Side-chain edits in a minibinder against a Gluconacetobacter inhibitor of vertebrate lysozyme

Target inhibitor: MMPFVPGSIRRLPACVLIAALACLTMARAHAAGQPQTADLLLEAPYRQAYVAMQRFPDWIRRGRATSAPSSQVTMDGQTYIVGHLCQPHDCGNNQLDIVFAPGGRAAWGLLHTRTDESHPFLQSWLGAPDEKMQALLLRAYAAGNPESR

Starting minibinder: VQFQLVKDGKASRENYRDPSDDSDDSDDSDDLFAGENDPFLDILDKIWLLLLRILFELAKRGMPGVSQSFFQSILSRMQAIVKLYDEYRRLQ

Backbone model:
Amino acid sequence: MMPFVPGSIRRLPACVLIAALACLTMARAHAAGQPQTADLLLEAPYRQAYVAMQRFPDWIRRGRATSAPSSQVTMDGQTYIVGHLCQPHDCGNNQLDIVFAPGGRAAWGLLHTRTDESHPFLQSWLGAPDEKMQALLLRAYAAGNPESR
Amino acid sequence: VQFQLVKDGKASRENYRDPSDDSDDSDDSDDLFAGENDPFLDILDKIWLLLLRILFELAKRGMPGVSQSFFQSILSRMQAIVKLYDEYRRLQ
């Protein structure tokens, strides 16, 4: 006594809605649940990659910095982590953007530094990032500095 | 190079977390990077700050277009010195 099941119409809309909702949930959970950049440095692979990338100046060397949440970027089927640190009490003048390779196998950085607001930034690439990593690092900087070009 | 001054970037990032001043949690985690006292690294930090001041004075005077490359080369050399120093410490 089940000759007519309207499930074909309901299944199609429900499948699309479920898939769309799952994608939104996963994207939202990733953004909301991402660890602070500084907390990644508690994990040995990420800490070792960070130290190999740069040891100067002191606020970078000690890993004790004002920290922003990290985010994930997929490139060529692999997940990279993008982070941001800045000098405590002087974040406008001393900022570090970081990209970690999958599993913390390597790190690349972009340092923006100046003595005060009256000077332009000096930029420095850390860990010899290639053009793909440089593009990620520049986007990370722009996300925190919307007045930048 | 003529860039507009960047406004305080702190206002444009949400959810910043300052380093913990509460020592209840792993305040000792920062010791994983540098050890407790290292006068050599402290001297290098001071040298870095002095070099940074010099570079900004040269940039203010319109130093030709290698200032970013020169800055990067100085950082790379200082990082190489620190790597040699870290190796020396491991042999002790």

A long binder loop lay across target Arg64 to Pro69 and His84, while two binder helices met the target's Arg55 to Arg61 stretch and its strands around Thr113 and Leu122. All structures and binding outcomes described here were computed rather than measured. Each mutant was made from, and compared with, the best design so far, called the reference. Residues are the binder's unless marked as the target's.

1. Val6Ala+Leu44Pro+Leu55Met changed a strand valine that grazed target Asn145 and two helical leucines without stable contacts. Predicted affinity decreased. The binder shifted, and Phe33 left target Leu41, Arg47 and Tyr50. Proline may have distorted the first helix, although it was not tested alone.

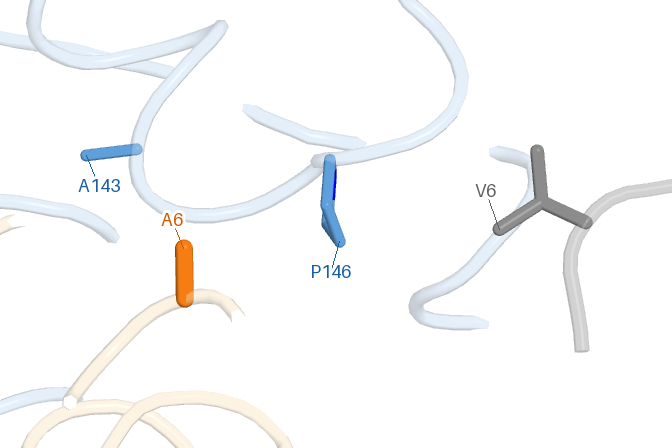
Val6Ala is overlaid near target Ala143 and Pro146, with the old side chain gray, the new one orange and target residues blue. Only one of the repeated predictions is pictured each time, with dashes for its possible hydrogen bonds; the text counts only contacts that most of the models share.

2. Phe56Val+Phe71Ala+Lys83Glu removed two helical rings lying against target Leu122 and its neighbours, and a lysine brushing target Ala52. The combination was predicted to be tolerated. Val56 kept only target His119, and the other two made no lasting contact. New contacts in the shifted pose, including Ala11 with target Gln95, may have compensated.

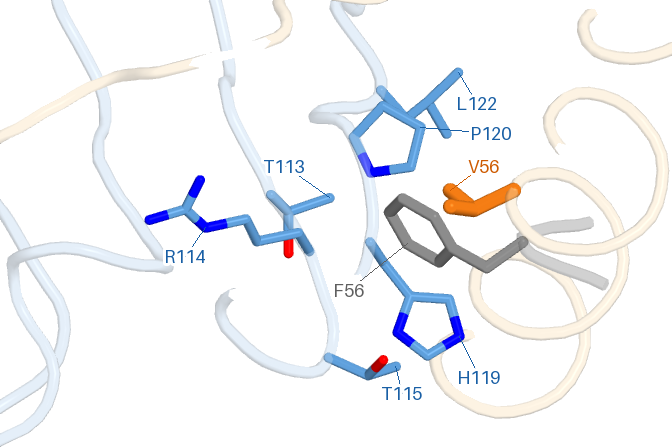
Phe56Val is shown beside target Arg114, His119 and Leu122.

3. Leu5Ile+Asp45Asn altered a non-contacting strand residue and a helical aspartate that formed a salt bridge with target Arg61 but lay near target Asp58. Predicted affinity increased, and this mutant became the reference. Asn45 gave up the bridge, kept its hydrogen bond to the backbone of target Asp58 and added one to that side chain. Relief of charge repulsion probably contributed, though Ile5 may also have mattered.

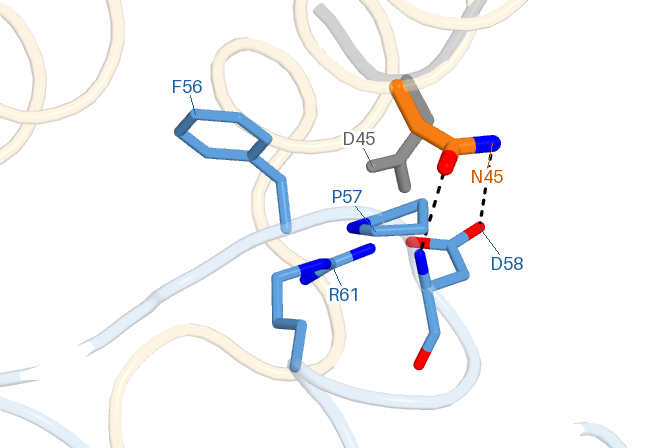
Asp45Asn is shown with target Pro57, Asp58 and Arg61.

4. Phe56Ile replaced the ring resting on target Thr113, Arg114, Thr115 and Leu122. It was predicted to be severely damaging. Isoleucine reached only target Thr115 and His119, and Leu55 also lost target Leu122. In this background, the shorter side chain apparently left that hydrophobic patch poorly covered.

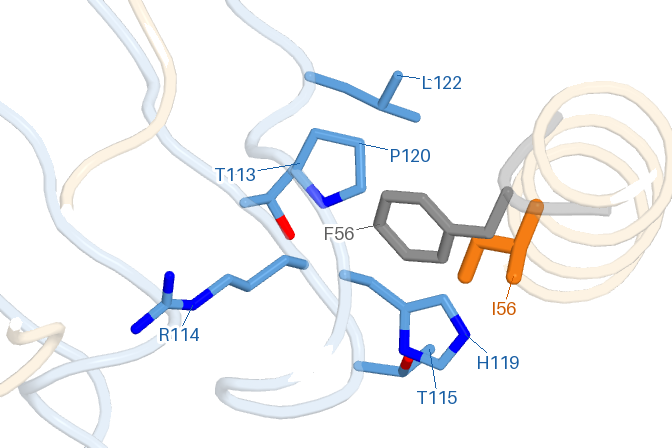
Phe56Ile is shown among target Thr115, His119 and Leu122.

5. Arg13Trp+Ser26Leu+Phe33Tyr edited the long loop. Arg13 had bonded with target His84, Asp97 and Ala140, Ser26 had grazed target Arg64, and Phe33 had nestled around target Tyr50. The mutant was less likely to bind, by the model. Trp13 retained packing but none of those bonds, Leu26 made no contact, and Tyr33 largely withdrew. Lost polar or aromatic contacts could each explain this.

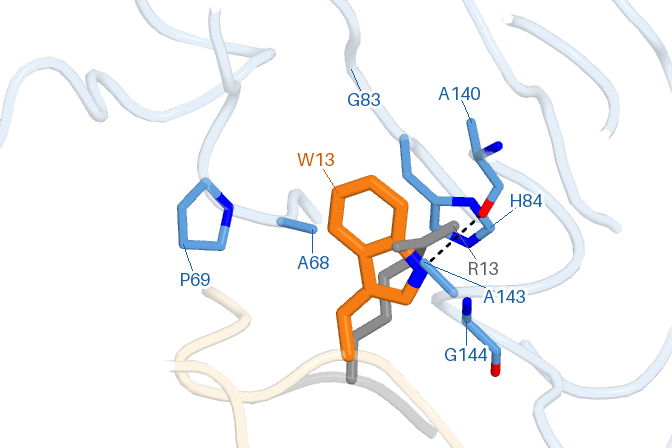
Arg13Trp is shown with target His84, Ala140 and Gly144.

6. Phe33Leu+Ala59Glu changed the same loop ring and a helical alanine with no partner. The pair was expected to hurt. Glu59 reached target Pro120, but Leu33 no longer covered target Leu41, Val51 or Gly63, suggesting that leucine filled this surface less well.

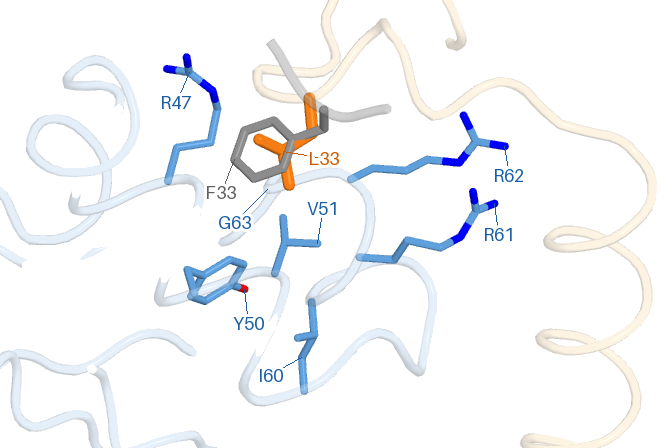
Phe33Leu is shown against target Arg47, Tyr50 and Arg62.

7. Asp8Ala+Asp25Asn+Phe71Leu neutralised two loop aspartates, the first skimming target Cys91 and Gly92, and replaced the ring on target Thr113 and Leu122 to Ser124. Predicted affinity fell sharply. The binder moved, Ala8 brushed target Arg114, and Leu71 disengaged. Because the second mutant had tolerated losing this ring, that loss alone is an incomplete explanation.

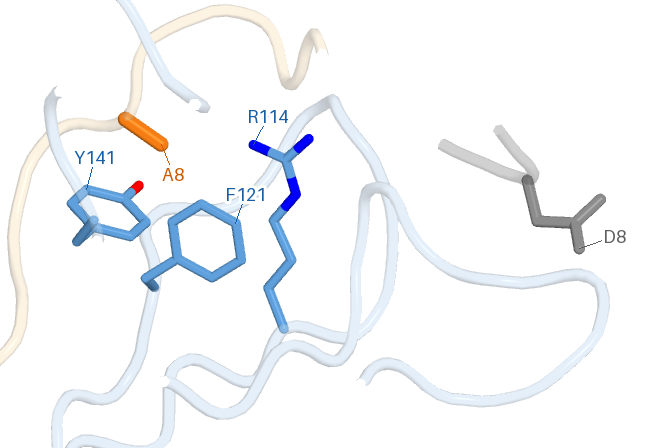
Asp8Ala is overlaid near target Arg114, Phe121 and Tyr141.

8. Ser12Glu+Asn45Tyr exchanged a loop serine lightly touching target Ala143 and Gly144, and the asparagine bonded to target Asp58. By the model, binding became far less likely. Glu12 gained a backbone bond to target Gly144, while Tyr45 lay over target Phe56 to Asp58 without hydrogen bonding. Its bulk may have caused the accompanying shift in pose.

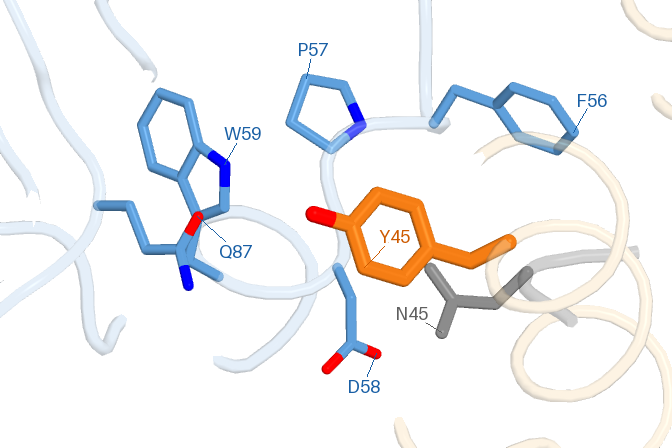
Asn45Tyr is shown beside target Phe56, Pro57 and Asp58.

9. Asp8Lys reversed a loop charge in marginal contact with target Cys91 and Gly92. The edit was predicted to be damaging. Lys8 found no stable partner, the pose changed, and Leu55 left target Leu122. A positive charge may be unsuitable in the vicinity of target Arg114.

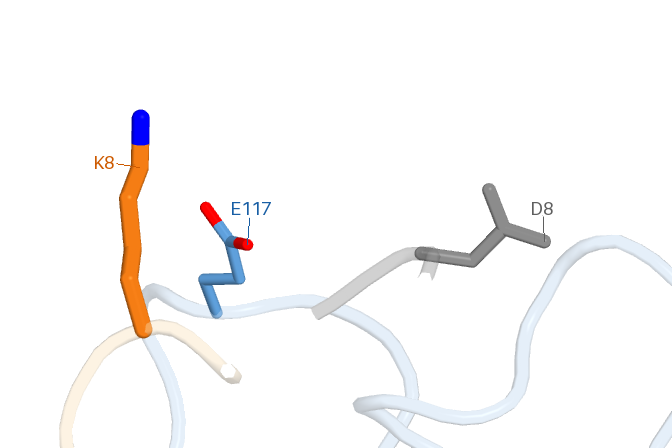
Asp8Lys is overlaid near target Glu117.

10. Ala11Ser+Asn15Gly+Val82Asp changed a free loop alanine, a loop asparagine touching target Gln36 and Pro69, and a helical valine against target Arg55 and Phe56. The set was predicted to be advantageous and was carried forward. Ser11 and Gly15 bonded through their backbones to target Asn145 and Gln36 respectively, and Asp82 lay against the oppositely charged target Arg55. The binder repositioned, pairing the backbones of Gln2 and target Trp125. This pairing plausibly helped, but no single edit could be credited.

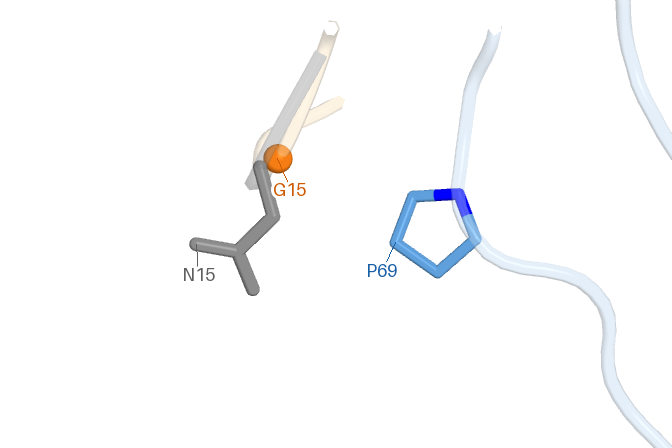
Asn15Gly is shown next to target Pro69.

11. Gln4Glu+Phe56Leu+Asp82Val altered a strand residue paired with target Gln123, the ring spanning target Arg114 and His119 to Leu122, and the aspartate on target Arg55. Predicted affinity declined. Val82 regained target Phe56, but Leu56 covered less surface, Glu4 lost its backbone pairing, and Gln2 shed hydrogen bonds. A loosened strand was one likely cause.

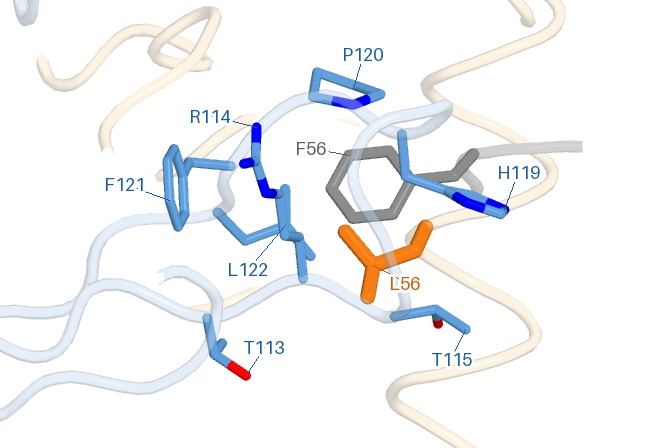
Phe56Leu is shown with target Arg114, His119 and Leu122.

12. Asp30Leu+Leu41His+Asp42Glu changed an unengaged loop residue, a helical leucine on target Arg61, and an aspartate salt-bridged to target Arg61 and Arg62. These edits were expected to hurt. Leu30 grazed target Leu42 and His41 hydrogen-bonded to target Arg61, but Glu42 lost the bridges despite keeping its charge. That loss, or the unpairing of Gln2 from target Trp125 as the binder moved, may have been responsible.

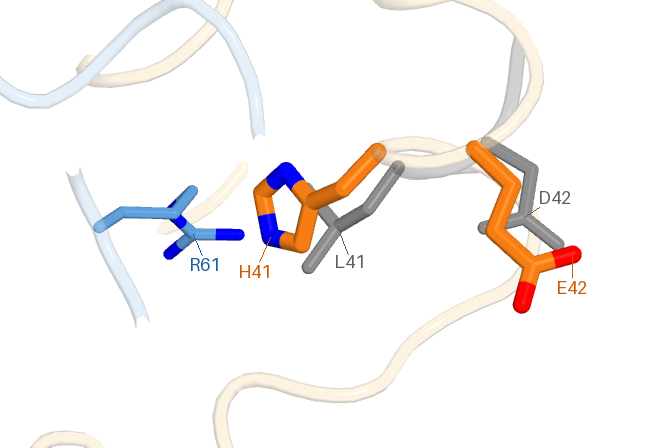
Leu41His+Asp42Glu is overlaid beside target Arg61.

13. Phe56Ile was made in the current reference, where the ring contacted target Arg114 and His119 to Leu122. Predicted affinity rose, making this mutant the reference. Ile56 met target Arg114, Thr115, His119 and Pro120, while Leu52 gained target Thr113 and Asp8 bonded to target Tyr141. The contrast with the fourth mutant suggested that the repositioned binder accommodated a branched side chain better, perhaps because its strand now covered target Leu122.

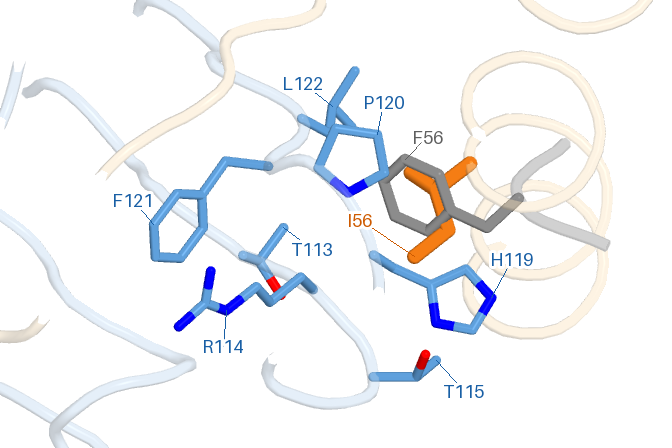
Phe56Ile is shown among target Arg114, Thr115, His119 and Pro120.

14. Ser23Asp+Asp31Leu changed two loop residues lacking stable contacts. Predicted affinity was essentially unchanged, and the reference stood. Asp23 remained free and Leu31 only skimmed target Gly63, consistent with peripheral positions.

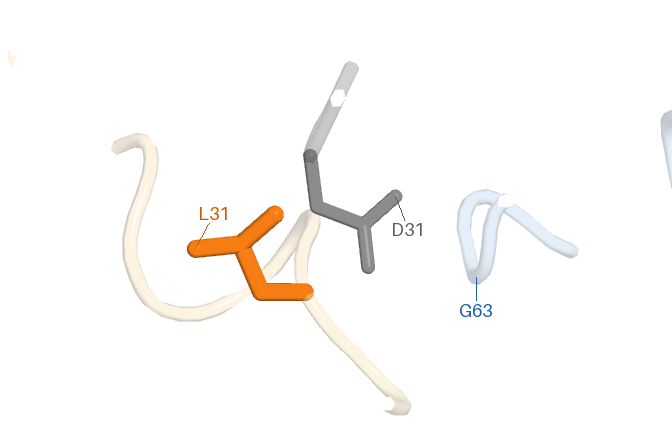
Asp31Leu is overlaid near target Gly63.

15. Phe3Tyr+Glu36Ala+Glu57Asp edited a strand ring on target Leu122 and Ser124, a free loop glutamate, and a helical glutamate hydrogen-bonded to target His119. The mutant was much less likely to bind, by the model. Ala36 gained backbone bonds to target Arg61 and Arg62, but Tyr3 and Asp57 lost their contacts, and the shifted strand unpaired from target Gln123 and Trp125. The added hydroxyl may have been ill suited to hydrophobic packing.

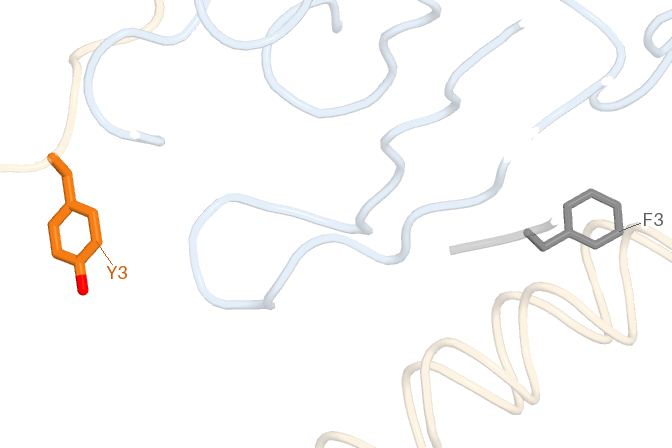
Phe3Tyr is overlaid with no target residue close enough to draw.

16. Ile54Lys placed a charge at a helical position with no target partner. It was predicted to be tolerated, without displacing the reference. Lys54 likewise stayed clear of the target, which probably explained the indifference.

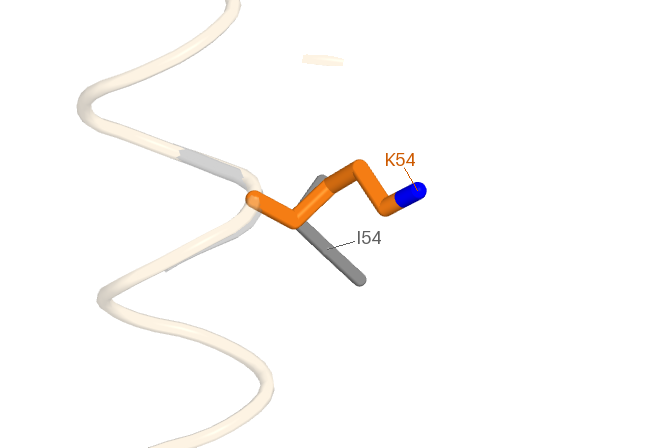
Ile54Lys is shown with no target residue in drawing range.

17. Ile5Asn+Asn45Leu replaced a strand isoleucine now against target Pro120 and Leu122, and the asparagine bonded to the backbone of target Asp58. The pair was expected to hurt greatly. The binder could not be placed reliably, so its contacts were unknown. Losing a hydrophobic anchor together with a hydrogen-bonding amide was a plausible cause.

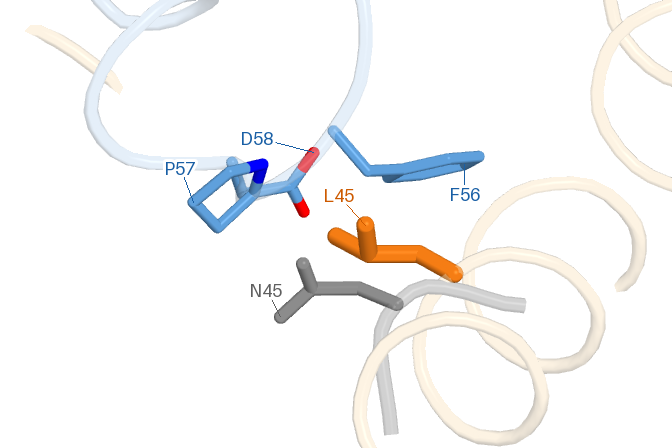
Asn45Leu is laid onto the earlier pose beside target Phe56, Pro57 and Asp58.

18. Val1Gln changed the terminal residue, which brushed target Trp125. Predicted affinity held about level, and the reference was retained. Gln1 made the same glancing contact, suggesting little dependence on this side chain.

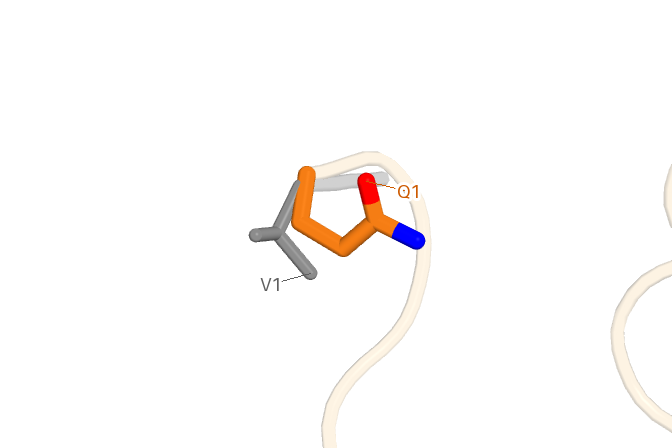
Val1Gln is shown with no target residue near enough to include.

The best design was the thirteenth mutant, carrying Leu5Ile+Ala11Ser+Asn15Gly+Asp45Asn+Phe56Ile+Val82Asp. Its interface was confidently modelled, and its predicted binding was far better than that of the start.

Final minibinder: VQFQIVKDGKSSREGYRDPSDDSDDSDDSDDLFAGENDPFLDILNKIWLLLLRILIELAKRGMPGVSQSFFQSILSRMQAIDKLYDEYRRLQ

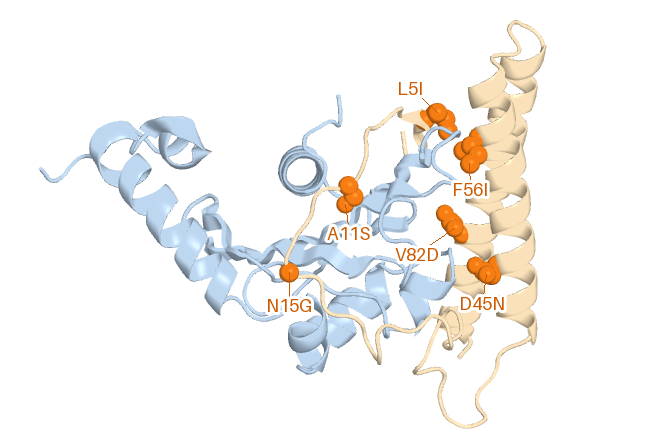
The final complex is shown with the target pale blue, the binder pale orange and side chains differing from the start as orange spheres.

Overall, the predictions favored a binder strand paired with the backbone of target Phe121, Gln123 and Trp125, with hydrophobic Phe3 and Ile5 over target Leu122. In the loop, they favored an acidic residue at position 8, Arg13 bridging to target Asp97, and retention of Phe33; the unedited Tyr16 and Arg17 engaged target His84 and Asp39. On the helices, the preferred design placed a small neutral amide at position 45 beside target Asp58, aspartates at 42, 82 and 86 near target arginines, and Trp48 and Leu52 against target Thr113 and Leu122. Position 56 suited a hydrophobic side chain, with isoleucine preferred only after the pose had changed. The predictions disfavored lysine at 8 and, on the weaker evidence of combined edits, proline in the first helix, large hydrophobic or aromatic replacements at 13 or 45, and added polarity at 3 or 5.